Antibody swaps against a DUF402 domain-containing protein

The surface this antibody Fv covers on its target, a DUF402 domain-containing protein from Chloroflexota, centres on one face of a helix and a neighbouring strand, where charged side chains lie beside nonpolar patches. Every structure and outcome here comes from prediction, and none is measured.

Target: MIASGEWNRHPELTDYRAEWLSDLLVERATCAPNAAVRRINHYIVAAPGYIWFRFWLANGQHVIEKYFDNLGRVIGMYARIGMALPHRGRGFTMLNLLLGLWITEDARVTVLHEEEFDEAVKTGIISPVEAEHAEQQIRELTLAIAGRRYPPPIVRNLALMTPDHDVA

Starting design: VH: EVQLVQSGAEVKKPGESLKISCKGSGYDFDFRWFGWVRQMPGEGLEWLGIIYLGDSEKKYSPSFQGQVTISVDKSINTAYLHWSSLKASDTAMYFCARERLFVTPLGTQSYGFDPWGQGTLVTVSS VL: EIQMTQSPSTLSASVGDRVTITCRASQSVLRWLAWYQQKPGKAPKLLIYKASNRQSGVPSRFSASGSGTEFTLTISGLQPDDFATYYCQQDLYLPFAFGQGTKVEIK

The predicted pose of the binder on its target:
């Protein structure tokens, strides 16, 4: 499960903010001074002062995260694969299907968590219908990224650096 | 039955332009990937590029970017491969192919390429 | 670009033999892998889609397996009609990519 607002409860995150832009939800948080180092595809994405964005796109059907270091430099993006779940009230919930896409600033794409996905399918934690959805979603995204239709400009163009040489 | 019928063999000189065609029949599949494949004499298959028939979005393989143009006329279900100026190194067999469609409870899915056109031999020599 | 490497490049076999062709992708393509058969002067023919599924009309002596980066095509009990060139192709990432091909020749 992945749910909007969970970063507000995360003990290693501070300065949580969320903003609705029509049907698009944007969440932001900063890694606290006690944040552990975490990696996605060998890139450090969590350390003190690092900044996380999460975008809930297509009415919650697509989740993509954008990661920045403590100086506001882009590290990369992570597209999560899953199924939108019914939600009562305001916000989004996604069934996490484990696969994900790491997307570099130069638009290189890497599929992650294949081994965990395969094991979940083998043991029945992910049903055959859910597995087909995940495989289709990941292919749709890889094709859209190659065609520059994904991520959308609000994600792709998000920047935290100002023109000065020492700004975060 | 779905078929792809390609235009006939061509013999050209370097510097000439050429447009070859691939016409679909049997079904109208506006929302699938359609591509062109080159096979140089005695060599393997290589993608030139693909086009999404729904919105005419294109992606060329890097080694062919800027050397050929792929286009579609949806009104006659025909795809084209166009050279503005042929080179002797363009001598090859050219195939068109369309994504294979499967109907599932989740909707229509696409896996692999079927059918293929019969091929168009292009010979470029001085 | 994803690099697709087939081995062997050429294979000599007799009618009735079991042959195995391998295909390796430079990064995971999950199960988005197809196999094609091509005879001289003819268009390629789809044999296997989604890594392991036989296309309609393909004989049961053709089988395939794999996921991620390593894939195999096996022909059990090679027939005269099976002497051809075989290609793997990934269709997860654009541009799609073929392997170099494996020519199966009569011994």
């Amino acid at each position: 499960m992945i749910a909007s607002g969970e970063w507000n409860r995360h003990p290693e995150l501070t300065d949580y903010r969320a903003e609705w832009l029509s049907d698009l939800l944007v969440e932001r948080a900063t890694c606290a001074p006690n944040a552990a180092v975490r990696r996605i595809n060998h890139y450090i994405v969590a350390a003190p002062g690092y900044i996380w964005f999460r975008f809930w796109l297509a009415n919650g059907q697509h989740v993509i995260e954008k990661y920045f270091d403590n100086l506001g430099r882009v590290i990369g993006m992570y597209a999560r694969i899953g199924m939108a779940l019914p939600h009562r009230g305001r916000g989004f919930t996604m069934l996490n299907l484990l696969l994900g896409l790491w997307i570099t600033e130069d638009a290189r794409v890497t599929v992650l968590h294949e081994e965990e996905f395969d094991e979940a399918v083998k043991t029945g934690i992910i049903s055959p219908v859910e597995a087909e959805h995940a495989e289709q979603q990941i292919r749709e995204l890889t094709l859209a990224i190659a065609g520059r239709r994904y991520p959308p400009p609000i994600v792709r163009n998000l920047a935290l650096m100002t023109p000065d040489h020492d700004v975060a | 039955e779905v078929q792809l019928v390609q235009s006939g063999a061509e013999v050209k000189k370097p510097g000439e332009s050429l447009k070859i065609s691939c016409k679909g029949s049997g079904y109208d599949f506006d929302f699938r990937w359609f591509g062109w494949v080159r096979q140089m004499p005695g060599e393997g298959l290589e993608w030139l590029g693909i086009i999404y028939l729904g919105d005419s979005e294109k992606k060329y393989s890097p080694s062919f970017q800027g050397q050929v143009t792929i286009s579609v006329d949806k009104s006659i279900n025909t795809a084209y491969l166009h050279w503005s100026s042929l080179k002797a190194s363009d001598t090859a067999m050219y195939f068109c192919a369309r994504e294979r469609l499967f109907v599932t409870p989740l909707g229509t899915q696409s896996y692999g390429f079927d059918p293929w056109g019969q091929g168009t031999l292009v010979t470029v020599s001085s | 670009e994803i690099q697709m490497t087939q081995s062997p490049s050429t294979l000599s076999a007799s009618v009735g033999d079991r042959v195995t062709i391998t295909c390796r992708a430079s990064q995971s393509v999950l199960r988005w892998l197809a196999w094609y058969q091509q005879k001289p002067g003819k268009a390629p023919k789809l044999l296997i889609y989604k890594a392991s599924n036989r296309q309609s009309g393909v004989p049961s002596r053709f089988s395939a397996s794999g996921s991620g980066t390593e894939f195999t095509l096996t022909i059990s009990g090679l027939q005269p009609d099976d002497f051809a060139t075989y290609y793997c192709q990934q269709d997860l990432y654009l541009p799609f990519a073929f392997g170099q091909g494996t020519k199966v020749e009569i011994k």

Numbering is sequential along each chain. Antibody residues are marked heavy-chain or light-chain, and all other numbered residues are the target's. Each trial is compared with the template, the best design so far.

Trial 1. Problem: Does the light-chain Q27D+L92N+L94Y variant hold the target more tightly? Solution: Seemingly not; its predicted grip loosens greatly. In the template, light-chain Gln27 in CDR-L1 hydrogen-bonds to the Val109 backbone. In CDR-L3, light-chain Leu92 rests against Arg139 and Thr142, and light-chain Leu94 against Leu143 and Ala146. The variant cannot be placed reliably. Losing two fitted leucines may matter, but no swap can be blamed alone.

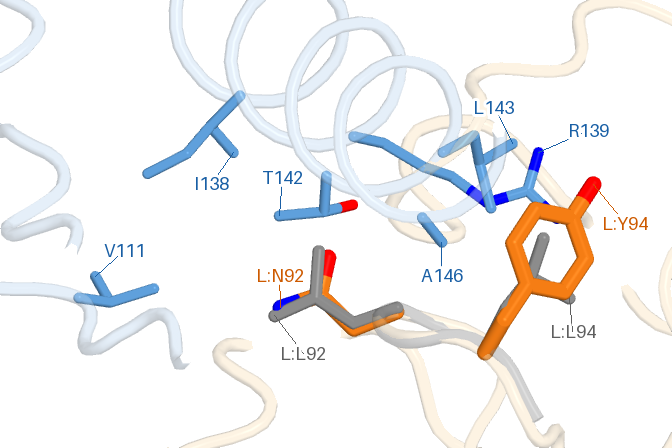
Light-chain L92N+L94Y is laid onto the template's pose near target Arg139, Thr142, Leu143 and Ala146, with old side chains gray, new ones orange and target residues blue. These views use one predicted model apiece and draw its polar contacts as dashes; the text goes by what most predictions agree on, which may be fewer bonds.

Trial 2. Problem: Is light-chain W32K an improvement over the template? Solution: No, it is predicted to be a large step backward. This CDR-L1 tryptophan lies across Glu135, Gln136 and Arg139, and no dependable binding geometry emerges with lysine. A flexible chain probably cannot replace the broad ring, and its positive charge may sit badly beside Arg139.

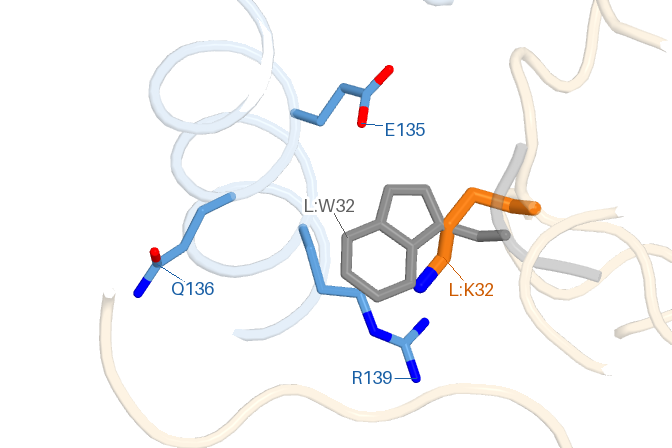
Light-chain W32K is shown with target Glu135, Gln136 and Arg139.

Trial 3. Problem: Does binding get worse or better with light-chain Y93F? Solution: Much better, the prediction says. The CDR-L3 tyrosine touches Val109 and Thr142 and hydrogen-bonds to the Val111 backbone. Phenylalanine keeps the first two contacts and trades the bond for packing against Val111, suggesting that this valine-lined patch prefers a ring without a hydroxyl. Elsewhere, heavy-chain Glu57 gains a bond to the Gly147 backbone, while heavy-chain Trp33 leaves Leu143. This variant becomes the template.

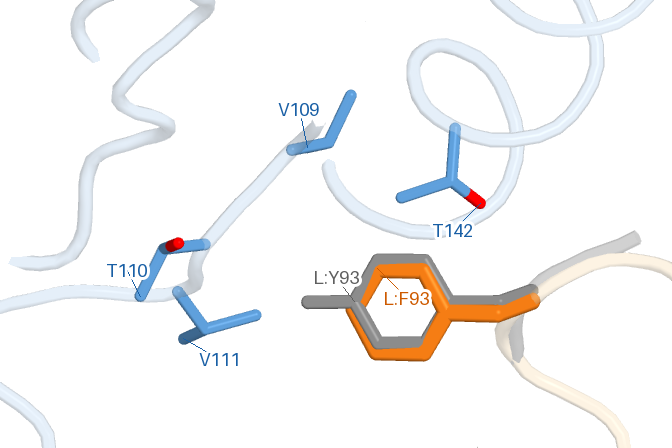
Light-chain Y93F is shown with target Val109, Thr110, Val111 and Thr142.

Trial 4. Problem: Does light-chain L92W reduce binding? Solution: Yes, predicted binding falls sharply. The leucine nestles among Ile138, Arg139 and Thr142, and its backbone hydrogen-bonds to Thr142. With tryptophan, the antibody's placement is uncertain. The likely reason is that the double ring is too large for this space against the helix.

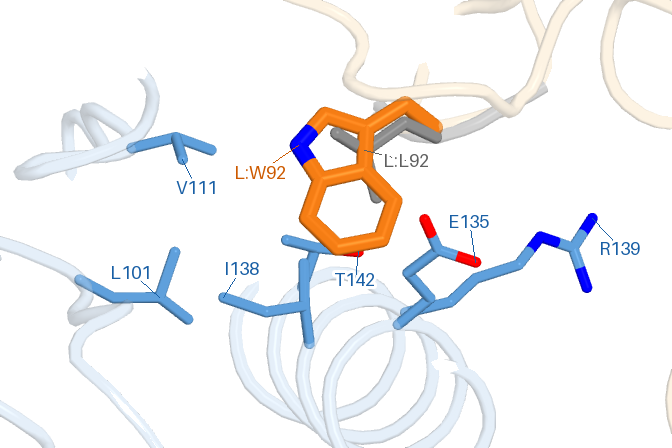
Light-chain L92W is laid onto the template's pose near target Ile138, Arg139 and Thr142.

Trial 5. Problem: Does heavy-chain Q109E tighten the hold on the target? Solution: Seemingly not; the modelled grip loosens. The CDR-H3 glutamine leans on Gln136. Glutamate has nearly the same shape but puts a negative charge close to Glu132. Repulsion plausibly explains the loss, which comes even though heavy-chain Trp33 returns to Leu143.

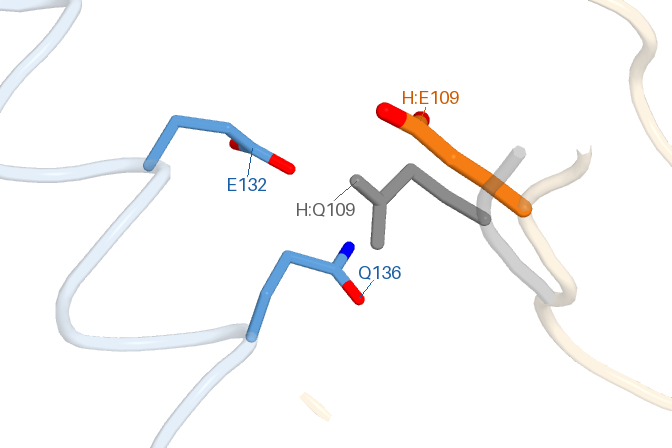
Heavy-chain Q109E is shown with target Glu132 and Gln136.

Trial 6. Problem: Is heavy-chain K59M+E99D with light-chain W32Q an improvement? Solution: No, it is a large computed setback. In the template, heavy-chain Lys59 in CDR-H2 bonds to the Ala146 backbone, and heavy-chain Glu99 in CDR-H3 forms a salt bridge with Arg139. Light-chain Trp32 covers the helix and bonds to the Glu135 backbone. No trustworthy complex emerges for the variant. Methionine cannot donate lysine's bond, aspartate has less reach and glutamine lacks a ring, so any of them could contribute.

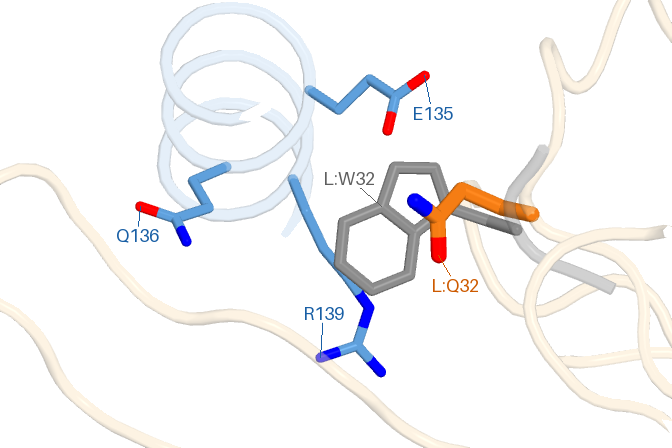
Light-chain W32Q is shown with target Glu135, Gln136 and Arg139.

Trial 7. Problem: Is binding worse or better with heavy-chain Y111P? Solution: Worse, by prediction. This CDR-H3 tyrosine hydrogen-bonds to Glu132 and Gln136, whereas proline makes no lasting contact, presumably because it is short and has no polar tip. Heavy-chain Glu57 also loses its hold on Gly147, which heavy-chain Lys59 now touches.

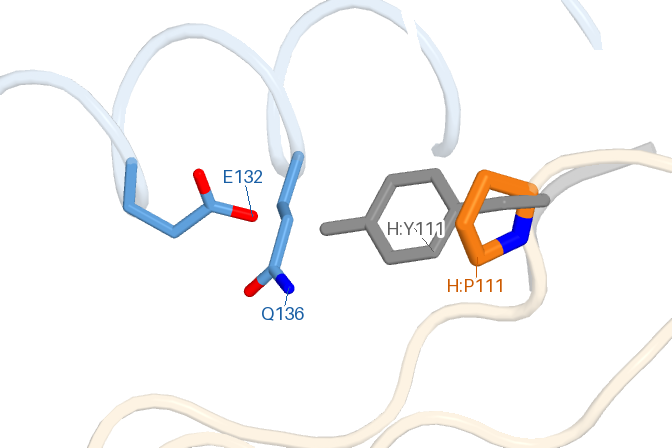
Heavy-chain Y111P is shown with target Glu132 and Gln136.

Trial 8. Problem: Does heavy-chain S110W reduce binding? Solution: Yes, it is expected to. The CDR-H3 serine only grazes Arg139, while tryptophan presses against it. That added contact does not explain the decline, though the bulky ring might disturb an arginine that both antibody chains already engage.

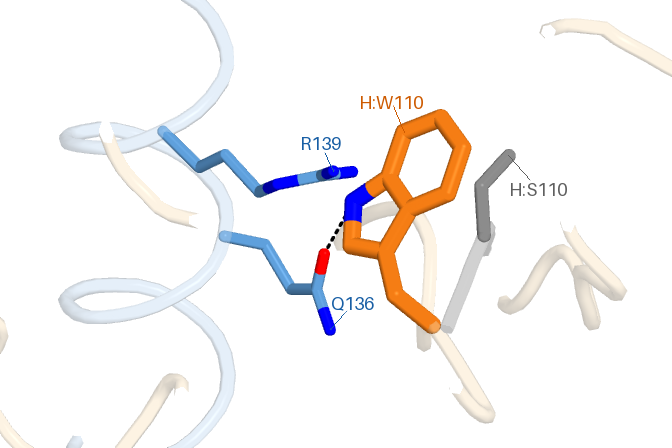
Heavy-chain S110W is shown with target Gln136 and Arg139.

Trial 9. Problem: Does heavy-chain K59R+Y111F with light-chain S28L hold on more tightly? Solution: Seemingly not; the computed grip is far looser. Heavy-chain Arg59 extends lysine's backbone bonding from Ala146 to Gly147 as well, but heavy-chain Phe111 loses the bonds to Glu132 and Gln136. Light-chain Leu28 in CDR-L1 replaces a hydrogen bond to Glu114 with packing against Val111 and Glu114. Among other shifts, light-chain Lys50 loses its salt bridge to Glu132. Depriving these glutamates of partners may outweigh the gains, though the swaps are not separated.

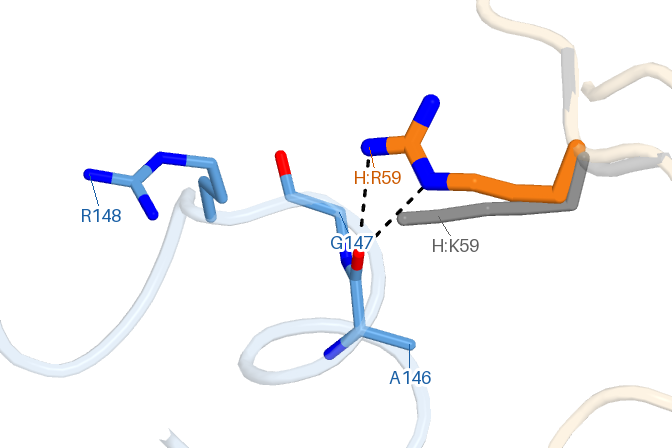
Heavy-chain K59R is shown with target Ala146, Gly147 and Arg148.

Trial 10. Problem: Does light-chain S28D improve on the template? Solution: No, it is modelled as a major step backward. The serine hydrogen-bonds to Glu114, and the aspartate variant has no reliable docked position. Replacing a small donor with a negative charge probably turns attraction into repulsion.

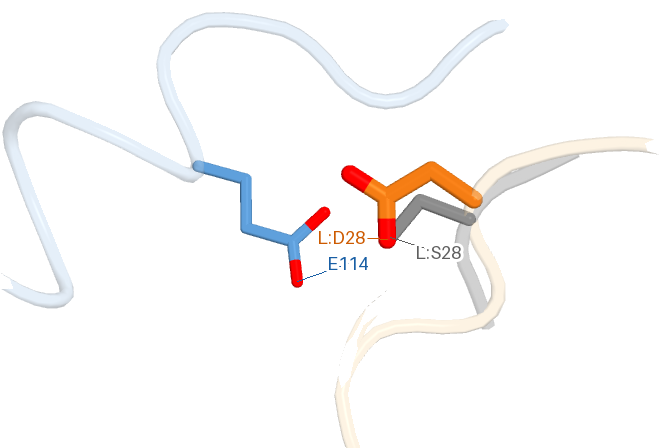
Light-chain S28D is laid onto the template's pose beside target Glu114.

Trial 11. Problem: Does binding get worse or better with light-chain Q27E? Solution: Far worse, according to the prediction. In this template the glutamine only brushes Val109 and Thr110, and glutamate still brushes Val109, while heavy-chain Trp33 regains Leu143. These contacts do not account for the drop. Negative charge may be unwelcome on this part of CDR-L1, which would also fit trials 1 and 10.

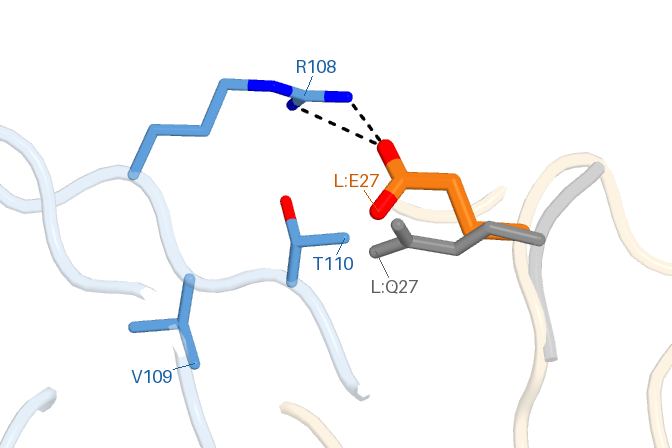
Light-chain Q27E is shown with target Arg108, Val109 and Thr110.

Trial 12. Problem: Does heavy-chain Y111Q with light-chain L94N+F96I reduce binding? Solution: Yes, computed binding drops steeply. The swaps remove the tyrosine bonded to Glu132 and Gln136, the leucine against Leu143 and Ala146, and the phenylalanine against Leu143. The new arrangement is too uncertain to read. Disturbing polar and nonpolar contacts together is a plausible cause, with each swap's share unknown.

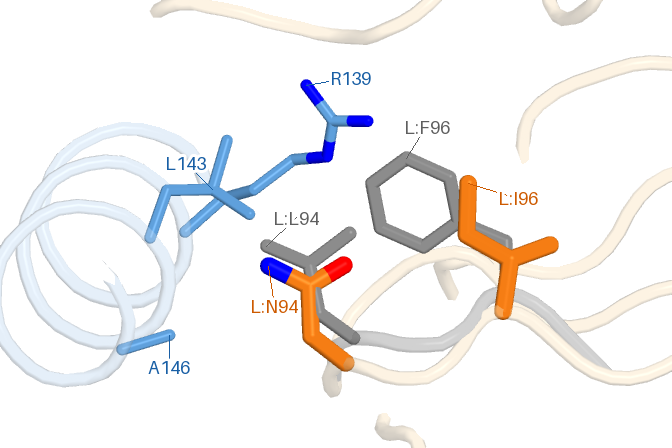
Light-chain L94N+F96I is laid onto the template's pose near target Arg139, Leu143 and Ala146.

Trial 13. Problem: Does the heavy-chain E57F variant hold the target more tightly? Solution: Seemingly yes; its predicted grip tightens. The CDR-H2 glutamate bonds to the Gly147 backbone and forms a salt bridge with Arg149. Phenylalanine gives up both to lie against Ala146 and Gly147, small residues that may offer a good seat for a flat ring. Heavy-chain Trp33 regains Leu143, and Arg139 gains a hydrogen bond from heavy-chain Ser110 and a salt bridge with light-chain Asp91, although light-chain Phe93 slips off Val111. This variant becomes the template.

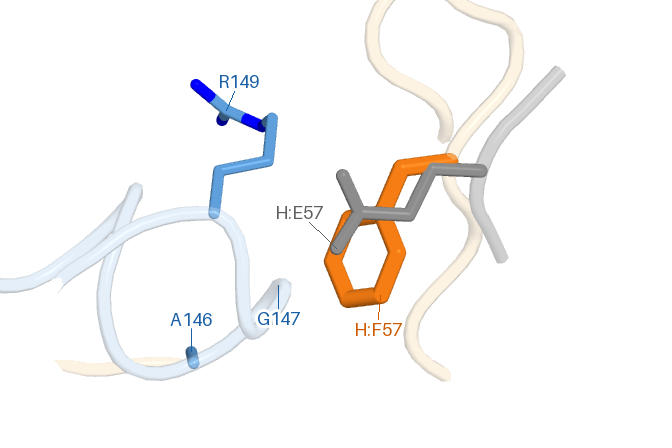
Heavy-chain E57F is shown with target Ala146, Gly147 and Arg149.

Trial 14. Problem: Is light-chain F96I alone an improvement? Solution: No, it is a predicted step backward. The CDR-L3 phenylalanine reaches Leu143, but isoleucine keeps no consistent contact with the target. Both are nonpolar, so reach and shape appear to matter here.

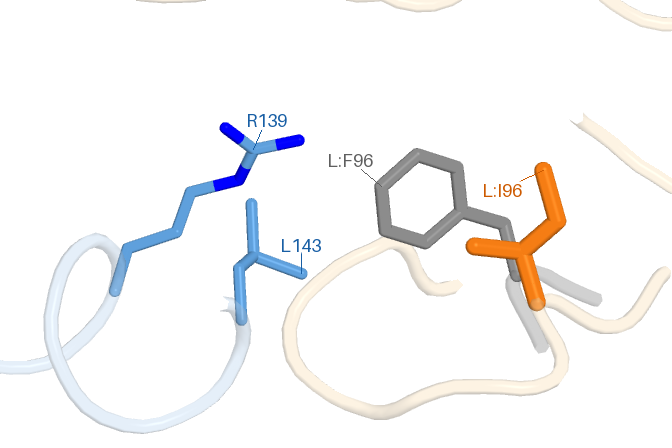
Light-chain F96I is shown with target Arg139 and Leu143.

Trial 15. Problem: Is binding worse or better with heavy-chain L106A? Solution: Most likely neither; predicted binding is about the same. This CDR-H3 leucine has no persistent contact in the template, and alanine settles against Glu132. The larger side chain seems dispensable, but the template stays unchanged.

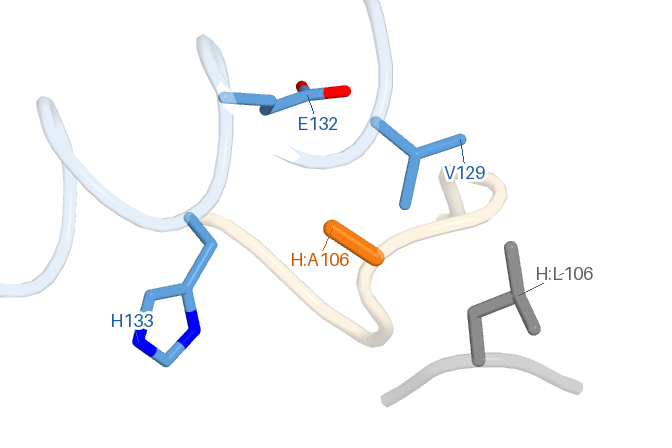
Heavy-chain L106A is shown near target Val129, Glu132 and His133, with the old binder laid onto the new pose.

Trial 16. Problem: Does heavy-chain L106A+S110P with light-chain W32F reduce binding? Solution: No, it increases predicted binding. Heavy-chain Ala106 again meets Glu132, now joined by heavy-chain Thr104. Heavy-chain Pro110 gives up serine's bond to Arg139 and only skims it. Light-chain Phe32 still covers Glu135 and Arg139, without tryptophan's Gln136 contact or bond to the Glu135 backbone, and light-chain Lys50 stops packing against Glu135. The contacts alone do not explain the gain. Proline may steady CDR-H3 while the smaller ring preserves enough packing, but the credit belongs to the combination, which becomes the template.

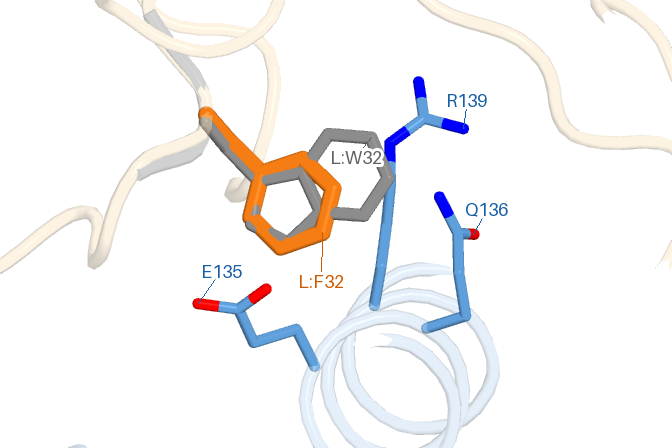
Light-chain W32F is shown with target Glu135, Gln136 and Arg139.

Trial 17. Problem: Does heavy-chain Y111R with light-chain S28N+L94M hold on more tightly? Solution: Seemingly not; the modelled grip weakens greatly. Light-chain Asn28 keeps the bond to Glu114, and light-chain Met94 still touches Leu143 and Ala146. Heavy-chain Arg111, however, loses the bonds to Glu132 and Gln136. Despite some new CDR-H3 packing, the salt bridges from light-chain Lys50 to Glu132 and light-chain Asp91 to Arg139 also disappear. Trial 7 makes the lost tyrosine a suspect, but the other swaps may contribute.

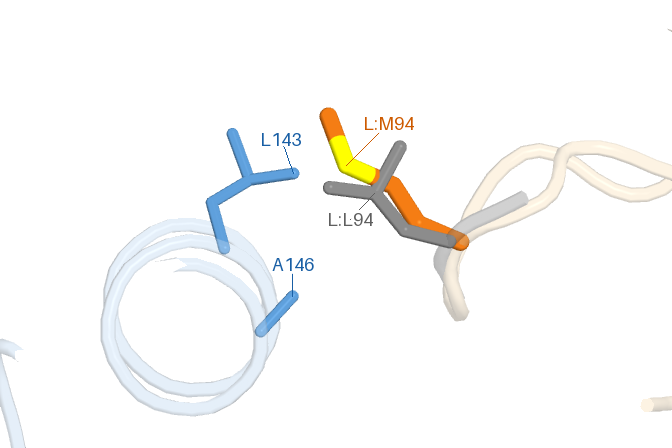
Light-chain L94M is shown with target Leu143 and Ala146.

The best design is that of trial 16, carrying heavy-chain E57F+L106A+S110P and light-chain W32F+Y93F. It is predicted to bind far better than the start, and its interface is modelled with confidence.

Final design: VH: EVQLVQSGAEVKKPGESLKISCKGSGYDFDFRWFGWVRQMPGEGLEWLGIIYLGDSFKKYSPSFQGQVTISVDKSINTAYLHWSSLKASDTAMYFCARERLFVTPAGTQPYGFDPWGQGTLVTVSS VL: EIQMTQSPSTLSASVGDRVTITCRASQSVLRFLAWYQQKPGKAPKLLIYKASNRQSGVPSRFSASGSGTEFTLTISGLQPDDFATYYCQQDLFLPFAFGQGTKVEIK

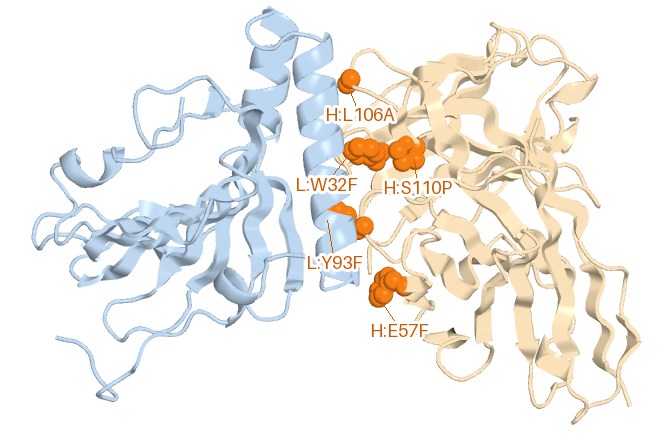
The whole final complex is shown with the target pale blue, the binder pale orange and side chains that differ from the start as orange spheres.

What does this target want from a binder? The predictions favor well-fitted nonpolar side chains along the helix and strand. These are phenylalanine at light-chain 93 against Val109 and Thr142, leucine at light-chain 92 against Ile138 and Arg139, and phenylalanine at heavy-chain 57 over Gly147. Light-chain Leu94 and light-chain Phe96 cover Leu143, while light-chain 32 appears to need an aromatic ring across Glu135 and Arg139.

The favored designs also give the target's charges partners. Heavy-chain Tyr111 bonds to Glu132 and Gln136, and light-chain Ser28 to Glu114. Heavy-chain Glu99 and light-chain Asp91 pair with Arg139, and light-chain Lys50 with Glu132 and Glu135, though no trial isolates these bridges. Heavy-chain 106 tolerates alanine, and heavy-chain 110 accepts proline in the combination tried.

The predictions argue against acidic side chains at light-chain 27 and 28 or heavy-chain 109, tryptophan at light-chain 92 or heavy-chain 110, and giving up the rings at light-chain 32 and 96 or the tyrosine at heavy-chain 111.